# A nanobody against a Prevotella maintenance system killer protein

The starting design is a 122-residue nanobody (VHH), modelled with its three CDR loops and a framework residue against the strands, loops and short helix of a Prevotella maintenance system killer protein. The target sequence may be just one domain of that protein. Structures and outcomes here are all computed, and none comes from an experiment.

Target: MKQQVKSAIHLKDVQLFLDECQRKRERVWITALTSKGEIHQYDGWLVQSSHWRAGTHDFLNPVSRQIRKVRDVLIFSINGHPVYI

Starting nanobody: QVQLVESGGGSVQPGGSLRLSCVVSGYGFIIRYMGWFRQVPGKGLEWVSGILAYNGETYYADSVKGRFTISQDNAKNTVYLQMNSLKPEDTAMYYCAALVILLGPPSLPIYWGKGTQVTVSS

Co-folded model of the target and the binder:
């Protein structure tokens, strides 16, 4: 059985994608680089806020209530869609 | 496909220096991030340093800050780890890794080298 292939997202479209997720209150699965330089998985987090001019988003862990700011250029995938620049 | 080959390991005395290299070859990919990891036998894999391909930003584990320097040469598809002031606790197998986006069909795999040994002892 073939696994379904996910399309890639260009960085220019990340803002729109995440804004739709925020509006629909949908959880997101994000692979990104942390400020310390480690690859981290934000599994099932909510989009808390968008900072368009700064090129960042805040994500909220709905269980722990932890909030993390992530630079959009450091997002490697969203919901299994690789992000390319 | 993507292949990573490390080189530059060896044995040195405490306080010595080594420079590791990682050459990336292949086609049909874009590198997003490259990193160095190390493993002491019987212990887990430890992240050491990384470099963001997009803009060259560098990152270091606290245990190596000020002693190790990661750099890249995009013309050679090569990443380096300059290791200075080496300590016995830096003894490990060092692996390079690349997080890449494959272009068709799109995916985001991590590729690993086979490792190069670094031994720091008197």
């Amino acid at each position: 059985m073939k696994q379904q292939v996910k399309s890639a997202i260009h960085l220019k479209d990340v803002q729109l994608f995440l804004d739709e997720c925020q509006r629909k209150r949908e959880r997101v699965w994000i692979t990104a680089l942390t400020s310390k330089g480690e690859i981290h998985q934000y599994d099932g987090w909510l989009v808390q806020s968008s900072h368009w001019r700064a090129g960042t988003h805040d994500f909220l862990n709905p269980v722990s209530r932890q909030i993390r700011k992530v630079r959009d250029v450091l997002i490697f995938s969203i919901n299994g869609h690789p992000v390319y620049i | 496909q993507v292949q990573l080959v490390e080189s530059g390991g060896g044995s040195v005395q405490p306080g010595g220096s080594l420079r590791l290299s990682c050459v990336v070859s292949g086609y049909g990919f874009i590198i997003r991030y490259m990193g160095w990891f190390r493993q002491v036998p019987g212990k887990g894999l430890e992240w050491v340093s990384g470099i963001l391909a997009y803009n060259g930003e560098t990152y270091y584990a606290d245990s190596v800050k000020g002693r190790f320097t990661i750099s890249q040469d995009n013309a050679k598809n090569t990443v380096y780890l300059q290791m200075n002031s080496l300590k016995p606790e830096d003894t490990a197998m060092y692996y390079c890794a690349a997080l890449v986006i494959l272009l068709g069909p799109p995916s985001l795999p991590i590729y690993w080298g086979k490792g190069t040994q670094v031994t720091v002892s008197s």

Residues are numbered sequentially along each chain, with no antibody numbering scheme. The nanobody's R32, Y33, L52, L99 and L108 surround target F76, while R32 and Y33 also hydrogen-bond to the target's backbone. On one side, nanobody W47 and Y59 lie against the turn around target G37, and E57 forms a salt bridge with target R71. On the other, nanobody Y54 meets the target's last residue, I85, and CDR3 reaches target P82, Y84 and the N-terminal segment.

Each candidate carries one swap in the template, meaning the best nanobody so far. A swap is carried forward only if it improves the prediction.

## 1. L to I at position 108

In CDR3, L108 rests against target F76 and P82. Put simply, isoleucine is predicted to make this binder stick to the target about as tightly as before, so the template keeps leucine.

I108 touches the same residues. The two side chains are equally large and similarly hydrophobic, and the site seems to tolerate moving the branch point.

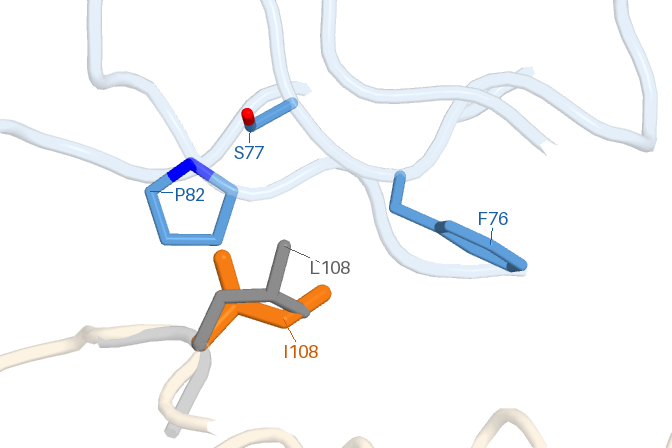
L to I at position 108 beside target F76, S77 and P82, with the old side chain gray, the new one orange and the target's residues blue. The close-ups each come from a single predicted structure, whose polar contacts are dashed; some don't hold up in repeat predictions, and the text doesn't count them.

## 2. Y to T at position 54

Y54, in CDR2, lies against target V73 and I85. According to the prediction, threonine makes the binder worse at holding the target.

T54 keeps I85 but no longer reaches V73. A short, partly polar side chain probably covers these hydrophobic residues less well than a ring does.

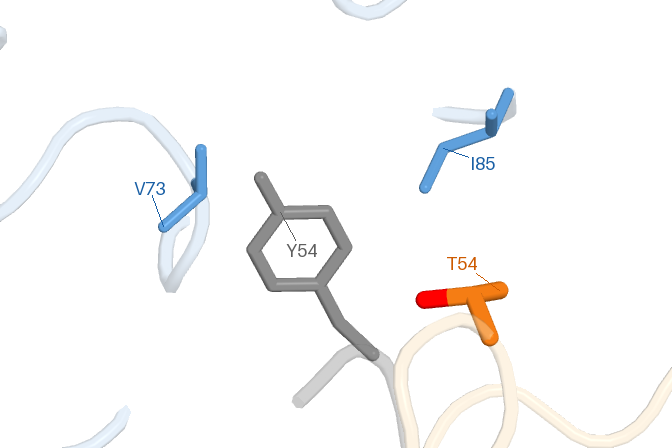
Y to T at position 54, with target V73 and I85.

## 3. Y to V at position 54

Valine now replaces the same tyrosine beside target V73 and I85. Against the template, this swap is predicted to leave a poorer binder.

V54 also touches only I85. Elsewhere, nanobody L108 gains target S77, while R32 loses its hydrogen bond to the backbone of target V73. Valine resembles threonine in shape but is fully nonpolar, so the shared problem is likely size more than polarity.

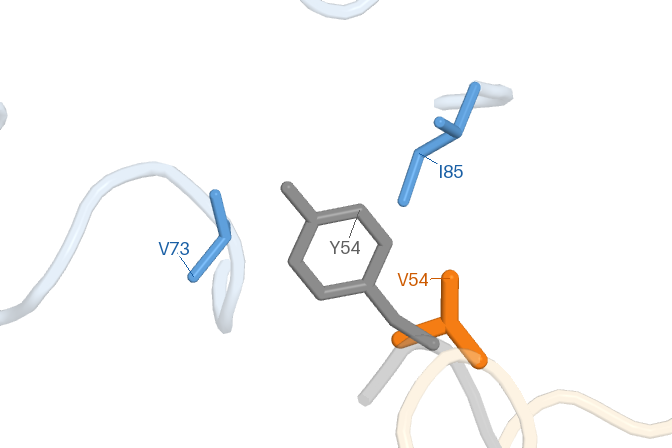
Y to V at position 54, with target V73 and I85.

## 4. P to V at position 106

P106, in CDR3, contacts target S7, A8 and P82. In short, valine is expected to make this binder stick more tightly, and the candidate becomes the template.

V106 keeps only P82, so added contacts do not explain the gain. Removing proline's backbone constraint may let the loop settle more comfortably.

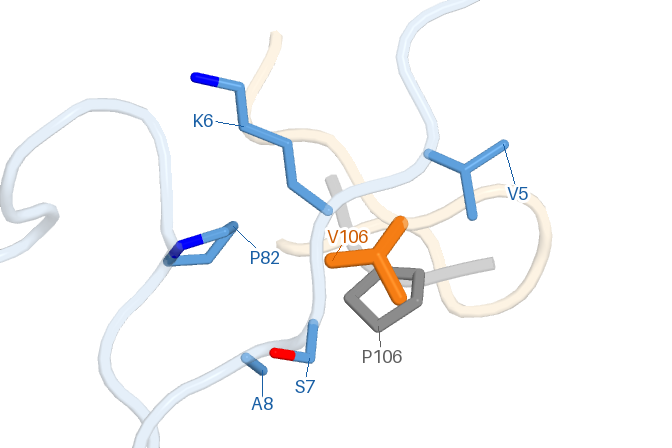
P to V at position 106, with target V5, K6, S7, A8 and P82.

## 5. P to T at position 105

The neighbouring P105 touches target V5 in the starting design but has no consistent partner in the current template. According to the prediction, threonine makes the binder much worse at holding the target.

T105 only grazes target K6. Farther away, nanobody R32 loses its hydrogen bond to target V73, and Y59 loses target S35. This proline may matter because it shapes CDR3, with effects that spread across the interface.

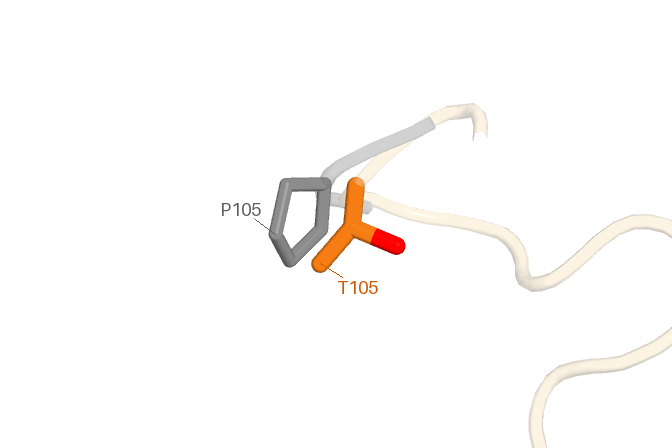
P to T at position 105, with no target residue near enough to be drawn.

## 6. Y to F at position 33

Y33, in CDR1, sits against target L33, I39 and F76 and hydrogen-bonds to the backbone of G37. Relative to the template, phenylalanine is predicted to give a poorer binder.

F33 retains target L33 and F76 but loses I39 and the hydrogen bond. The swap removes only the hydroxyl, which suggests that this group helps secure the ring in place.

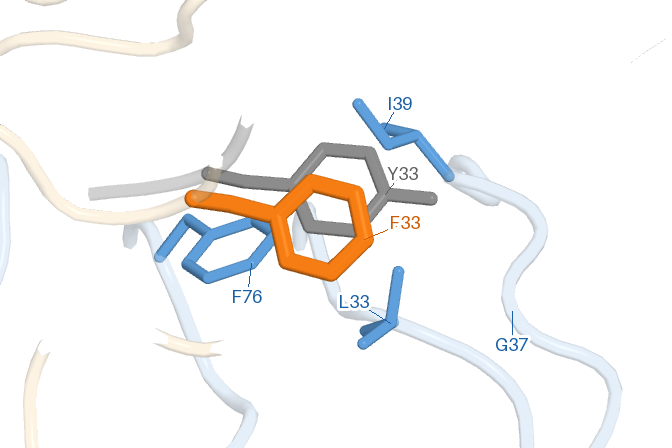
Y to F at position 33, with target L33, G37, I39 and F76.

## 7. I to W at position 101

I101, in CDR3, leans on target P82 and Y84. Put simply, tryptophan is predicted to make this binder stick far less tightly.

W101 keeps both partners and adds target A8. However, nanobody R32 and Y54 both lose their contact with target V73, and Y59 loses target S35. The bulky ring probably shifts the nanobody, costing more than the local gain is worth.

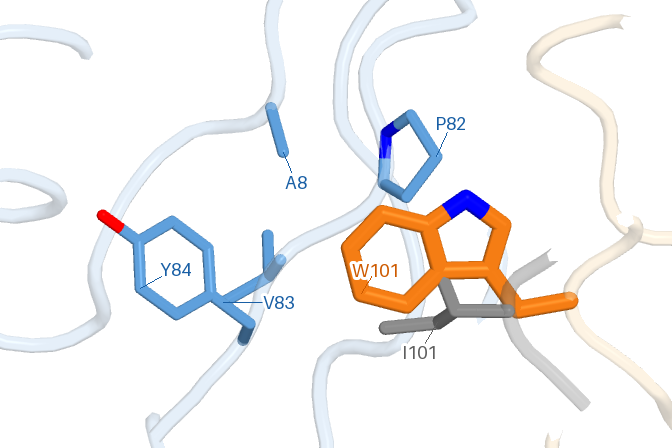
I to W at position 101, with target A8, P82, V83 and Y84.

## 8. L to Y at position 108

Tyrosine takes the place of the leucine that meets target F76 and P82. According to the prediction, this makes the binder far worse at holding the target.

The candidate has no reliable modelled pose, so its contacts cannot be read. A site that accepts leucine or isoleucine may lack room for a long, rigid ring.

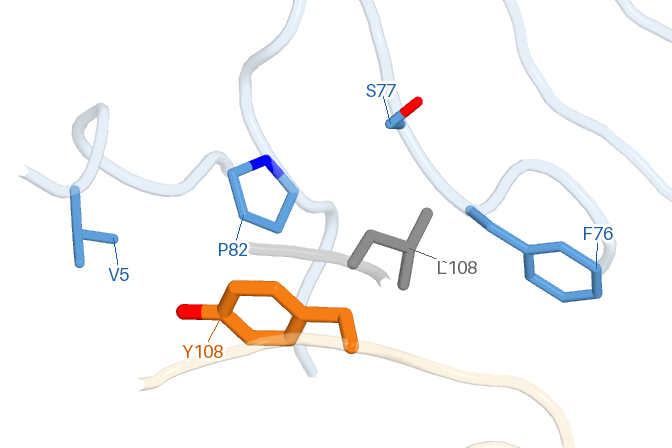
L to Y at position 108, with target V5, F76, S77 and P82.

## 9. Y to W at position 59

Y59, in CDR2, covers target L33, S35, K36 and G37. Against the template, tryptophan is predicted to give a better binder, and this candidate takes over, with V106 retained.

W59 still covers target L33, K36 and G37, now reaches L74, and hydrogen-bonds to the backbone of S35. Nanobody L52 gives up a contact it has with target L33 in the previous template. Tryptophan likely suits this turn because it offers a broad face for the hydrophobic residues and a ring NH for the backbone.

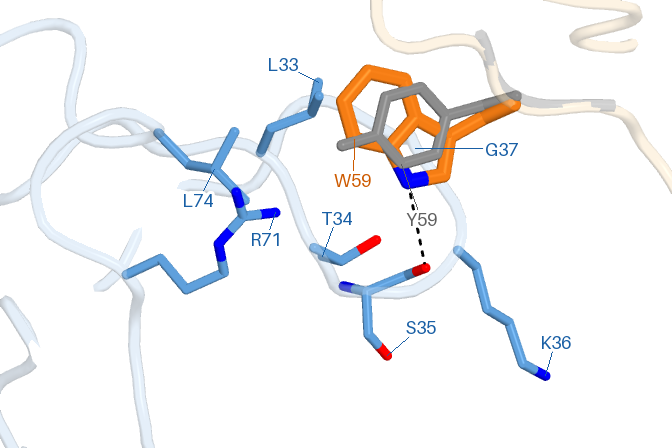
Y to W at position 59, with target L33 through G37, R71 and L74.

## 10. Y to L at position 33

Leucine replaces the tyrosine that contacts target L33, I39, F76 and the G37 backbone. In plain terms, the binder is expected to stick much less tightly.

No dependable pose emerges. Leucine is hydrophobic but lacks both the hydroxyl and the flat ring. Its larger penalty compared with phenylalanine suggests that the ring matters in its own right.

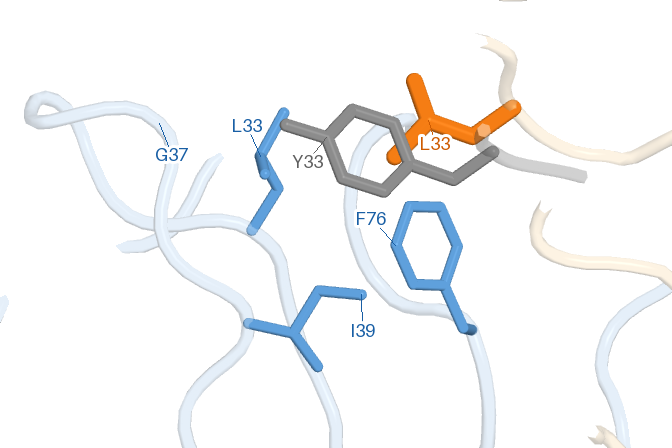
Y to L at position 33, with target L33, G37, I39 and F76.

## 11. R to V at position 32

R32, in CDR1, hydrogen-bonds to the backbone of target V73, I75 and V83 and lies against F76. According to the prediction, valine makes the binder much worse at holding the target.

The nanobody's placement becomes uncertain. Arginine can donate hydrogen bonds to several backbone carbonyls at once, and a short, nonpolar side chain cannot, so the swap probably removes a central anchor.

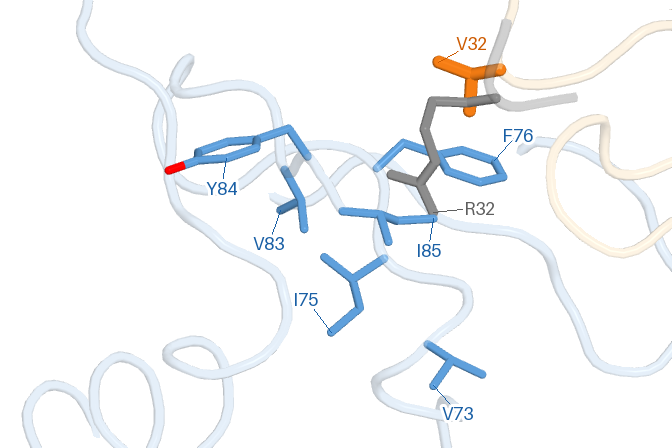
R to V at position 32, with target V73, I75, F76, V83, Y84 and I85.

## 12. L to N at position 99

L99, in CDR3, nestles against target I39 and F76. Compared with the template, asparagine is predicted to leave a far poorer binder.

The model gives no trustworthy arrangement for the complex. Asparagine is close to leucine in size, but burying its polar amide against hydrophobic side chains is likely costly.

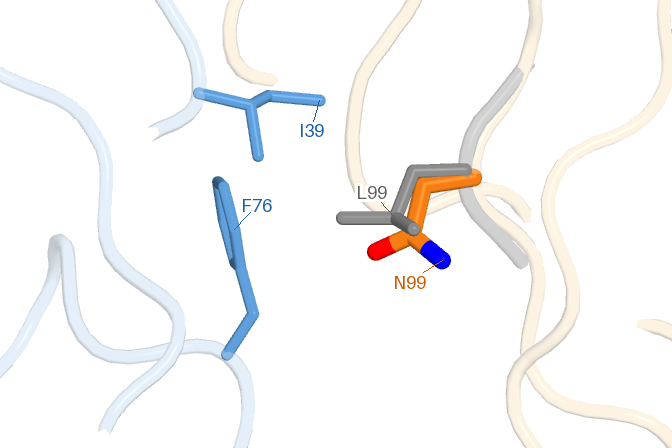
L to N at position 99, overlaid on the template's pose, with target I39 and F76.

## 13. Y to V at position 33

Valine stands in for the tyrosine that spans target L33, G37, I39 and F76. Put simply, the swap is predicted to make this binder stick far less tightly.

The binding mode is left unresolved. Valine is shorter even than leucine and presumably can neither fill the ring's space nor reach the target's backbone.

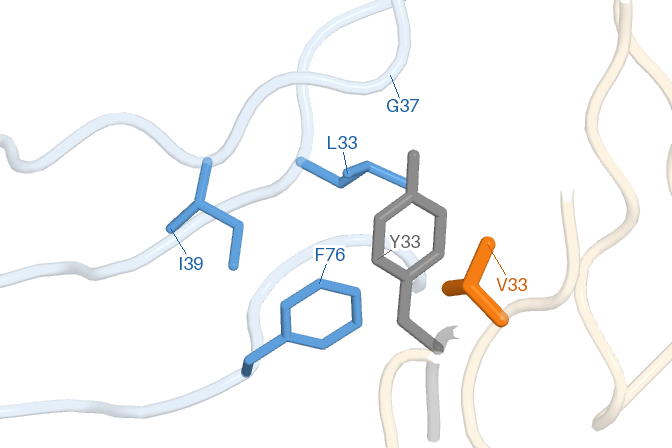
Y to V at position 33, with target L33, G37, I39 and F76.

## 14. W to E at position 59

W59 lies over target L33, K36, G37 and L74 and hydrogen-bonds to the S35 backbone. According to the prediction, glutamate makes the binder far worse at holding the target.

There is no credible pose to inspect. Although target K36 offers an opposite charge nearby, glutamate removes the aromatic face and would put a carboxylate near target L33 and L74, probably a bad trade.

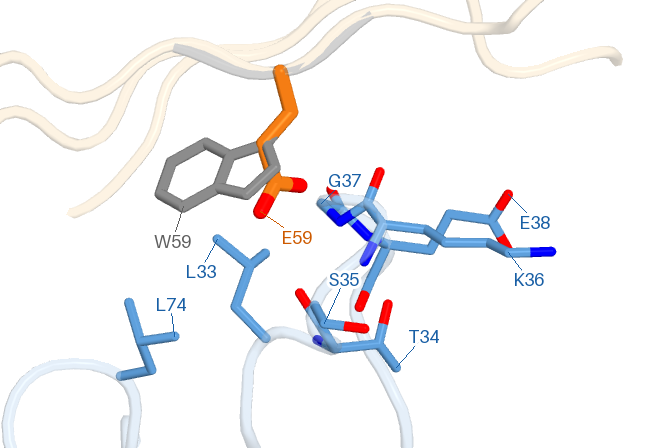
W to E at position 59, overlaid on the template's pose, with target L33 through E38 and L74.

## 15. L to P at position 52

L52, in CDR2, presses against target L74 and F76. Against the template, proline is predicted to leave a much poorer binder.

The candidate does not settle into a clear position. Proline has less reach than leucine and no backbone NH, so it may both leave a gap and distort CDR2.

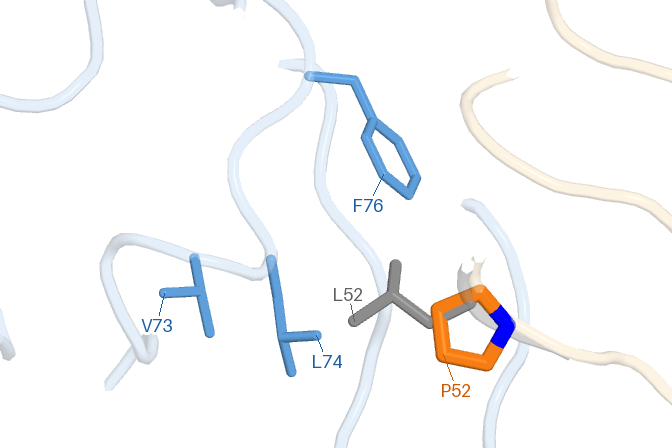
L to P at position 52, overlaid on the template's pose, with target V73, L74 and F76.

## 16. L to F at position 108

In the current template, L108 touches target F76, S77 and P82. In short, phenylalanine is expected to make this binder stick much less tightly.

F108 keeps target S77 and P82 and picks up T31, but loses F76. The ring apparently fits poorly beside F76. The similar result with tyrosine points to aromatic bulk as the problem, with or without a hydroxyl.

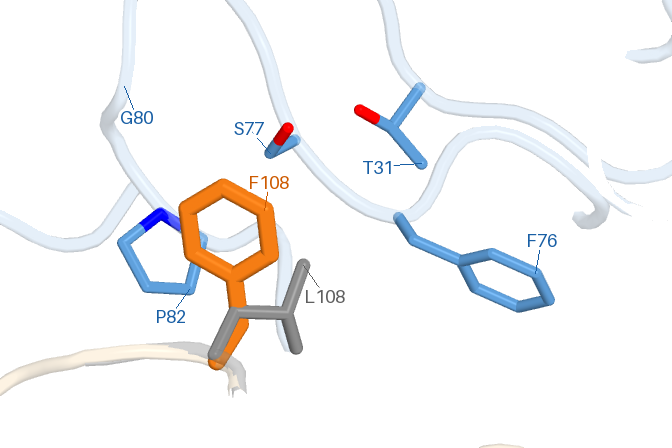
L to F at position 108, with target T31, F76, S77, G80 and P82.

## 17. W to K at position 59

Lysine replaces the tryptophan that bridges target L33, L74 and the turn from S35 to G37. According to the prediction, this makes the binder much worse at holding the target.

The modelled pose is too uncertain to interpret. Both charges fare badly here, so the loss of a broad ring is a likelier cause than the sign of the charge.

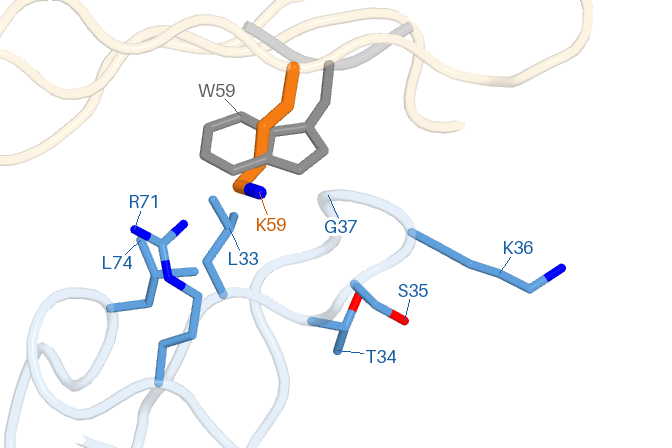
W to K at position 59, with target L33 through G37, R71 and L74.

## 18. Y to K at position 33

Lysine goes in where Y33 meets target L33, I39, F76 and the G37 backbone. Relative to the template, the swap is predicted to leave a far poorer binder.

No convincing complex results. Lysine is long and can donate hydrogen bonds, but like leucine and valine it has no ring, and it would also bring a charge into a hydrophobic patch.

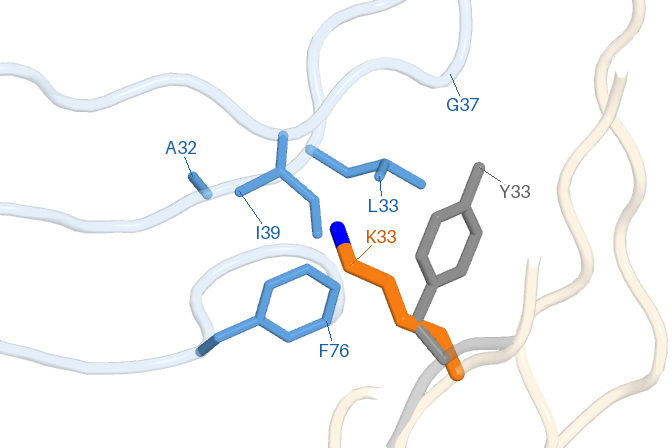
Y to K at position 33, overlaid on the template's pose, with target A32, L33, G37, I39 and F76.

## 19. L to F at position 52

Phenylalanine replaces the leucine beside target L74 and F76. Put simply, it is predicted to make this binder stick far less tightly.

F52 keeps both contacts and adds target V73, while nanobody R32 loses its hydrogen bond to the V73 backbone. The larger ring may crowd that anchor. Together with the proline result, this suggests a site that fits leucine closely.

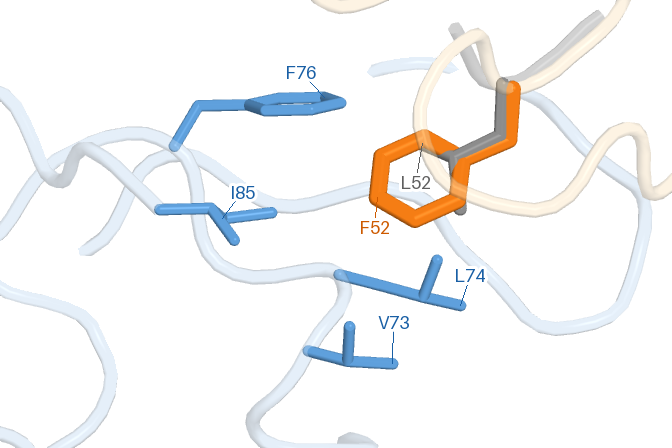
L to F at position 52, with target V73, L74, F76 and I85.

## The resulting design

The best design is candidate 9, which carries P to V at position 106 and Y to W at position 59. It is predicted to bind far better than the starting design, with moderate confidence in the modelled interface.

Final nanobody: QVQLVESGGGSVQPGGSLRLSCVVSGYGFIIRYMGWFRQVPGKGLEWVSGILAYNGETWYADSVKGRFTISQDNAKNTVYLQMNSLKPEDTAMYYCAALVILLGPVSLPIYWGKGTQVTVSS

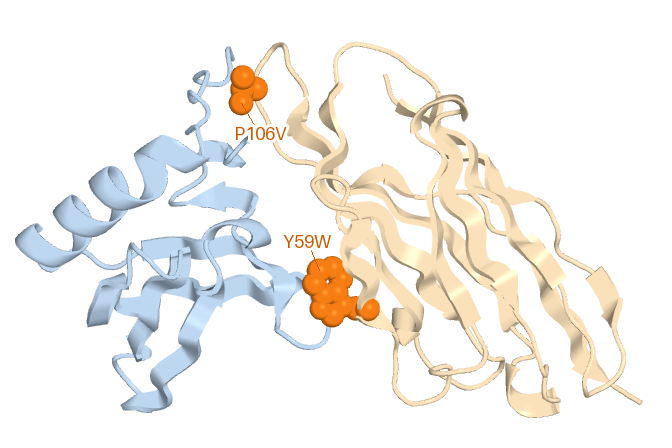
The whole final complex, with the target pale blue, the nanobody pale orange and the side chains that differ from the start as orange spheres.

## What this target wants

The predictions favor a close hydrophobic fit around target F76, held in place by hydrogen bonds to the target's backbone. On the nanobody, that means arginine at 32, tyrosine with both its ring and hydroxyl at 33, leucine at 52 and 99, and leucine or isoleucine at 108.

Around this core, they favor large aromatics at 54, beside target I85, and at 59, where tryptophan does best over the S35 to G37 turn. In CDR3 they prefer isoleucine at 101, proline at 105 and valine at 106. Nanobody W47 and the E57 salt bridge to target R71 remain in the interface, but their contribution is untested.

The predictions argue against aromatic bulk at 52, 101 and 108, proline at 52, small side chains at 32, 33 and 54, charges at 33 and 59, and a polar amide at 99. An added contact is a poor guide by itself, especially when it comes with the loss of a backbone hydrogen bond from nanobody R32.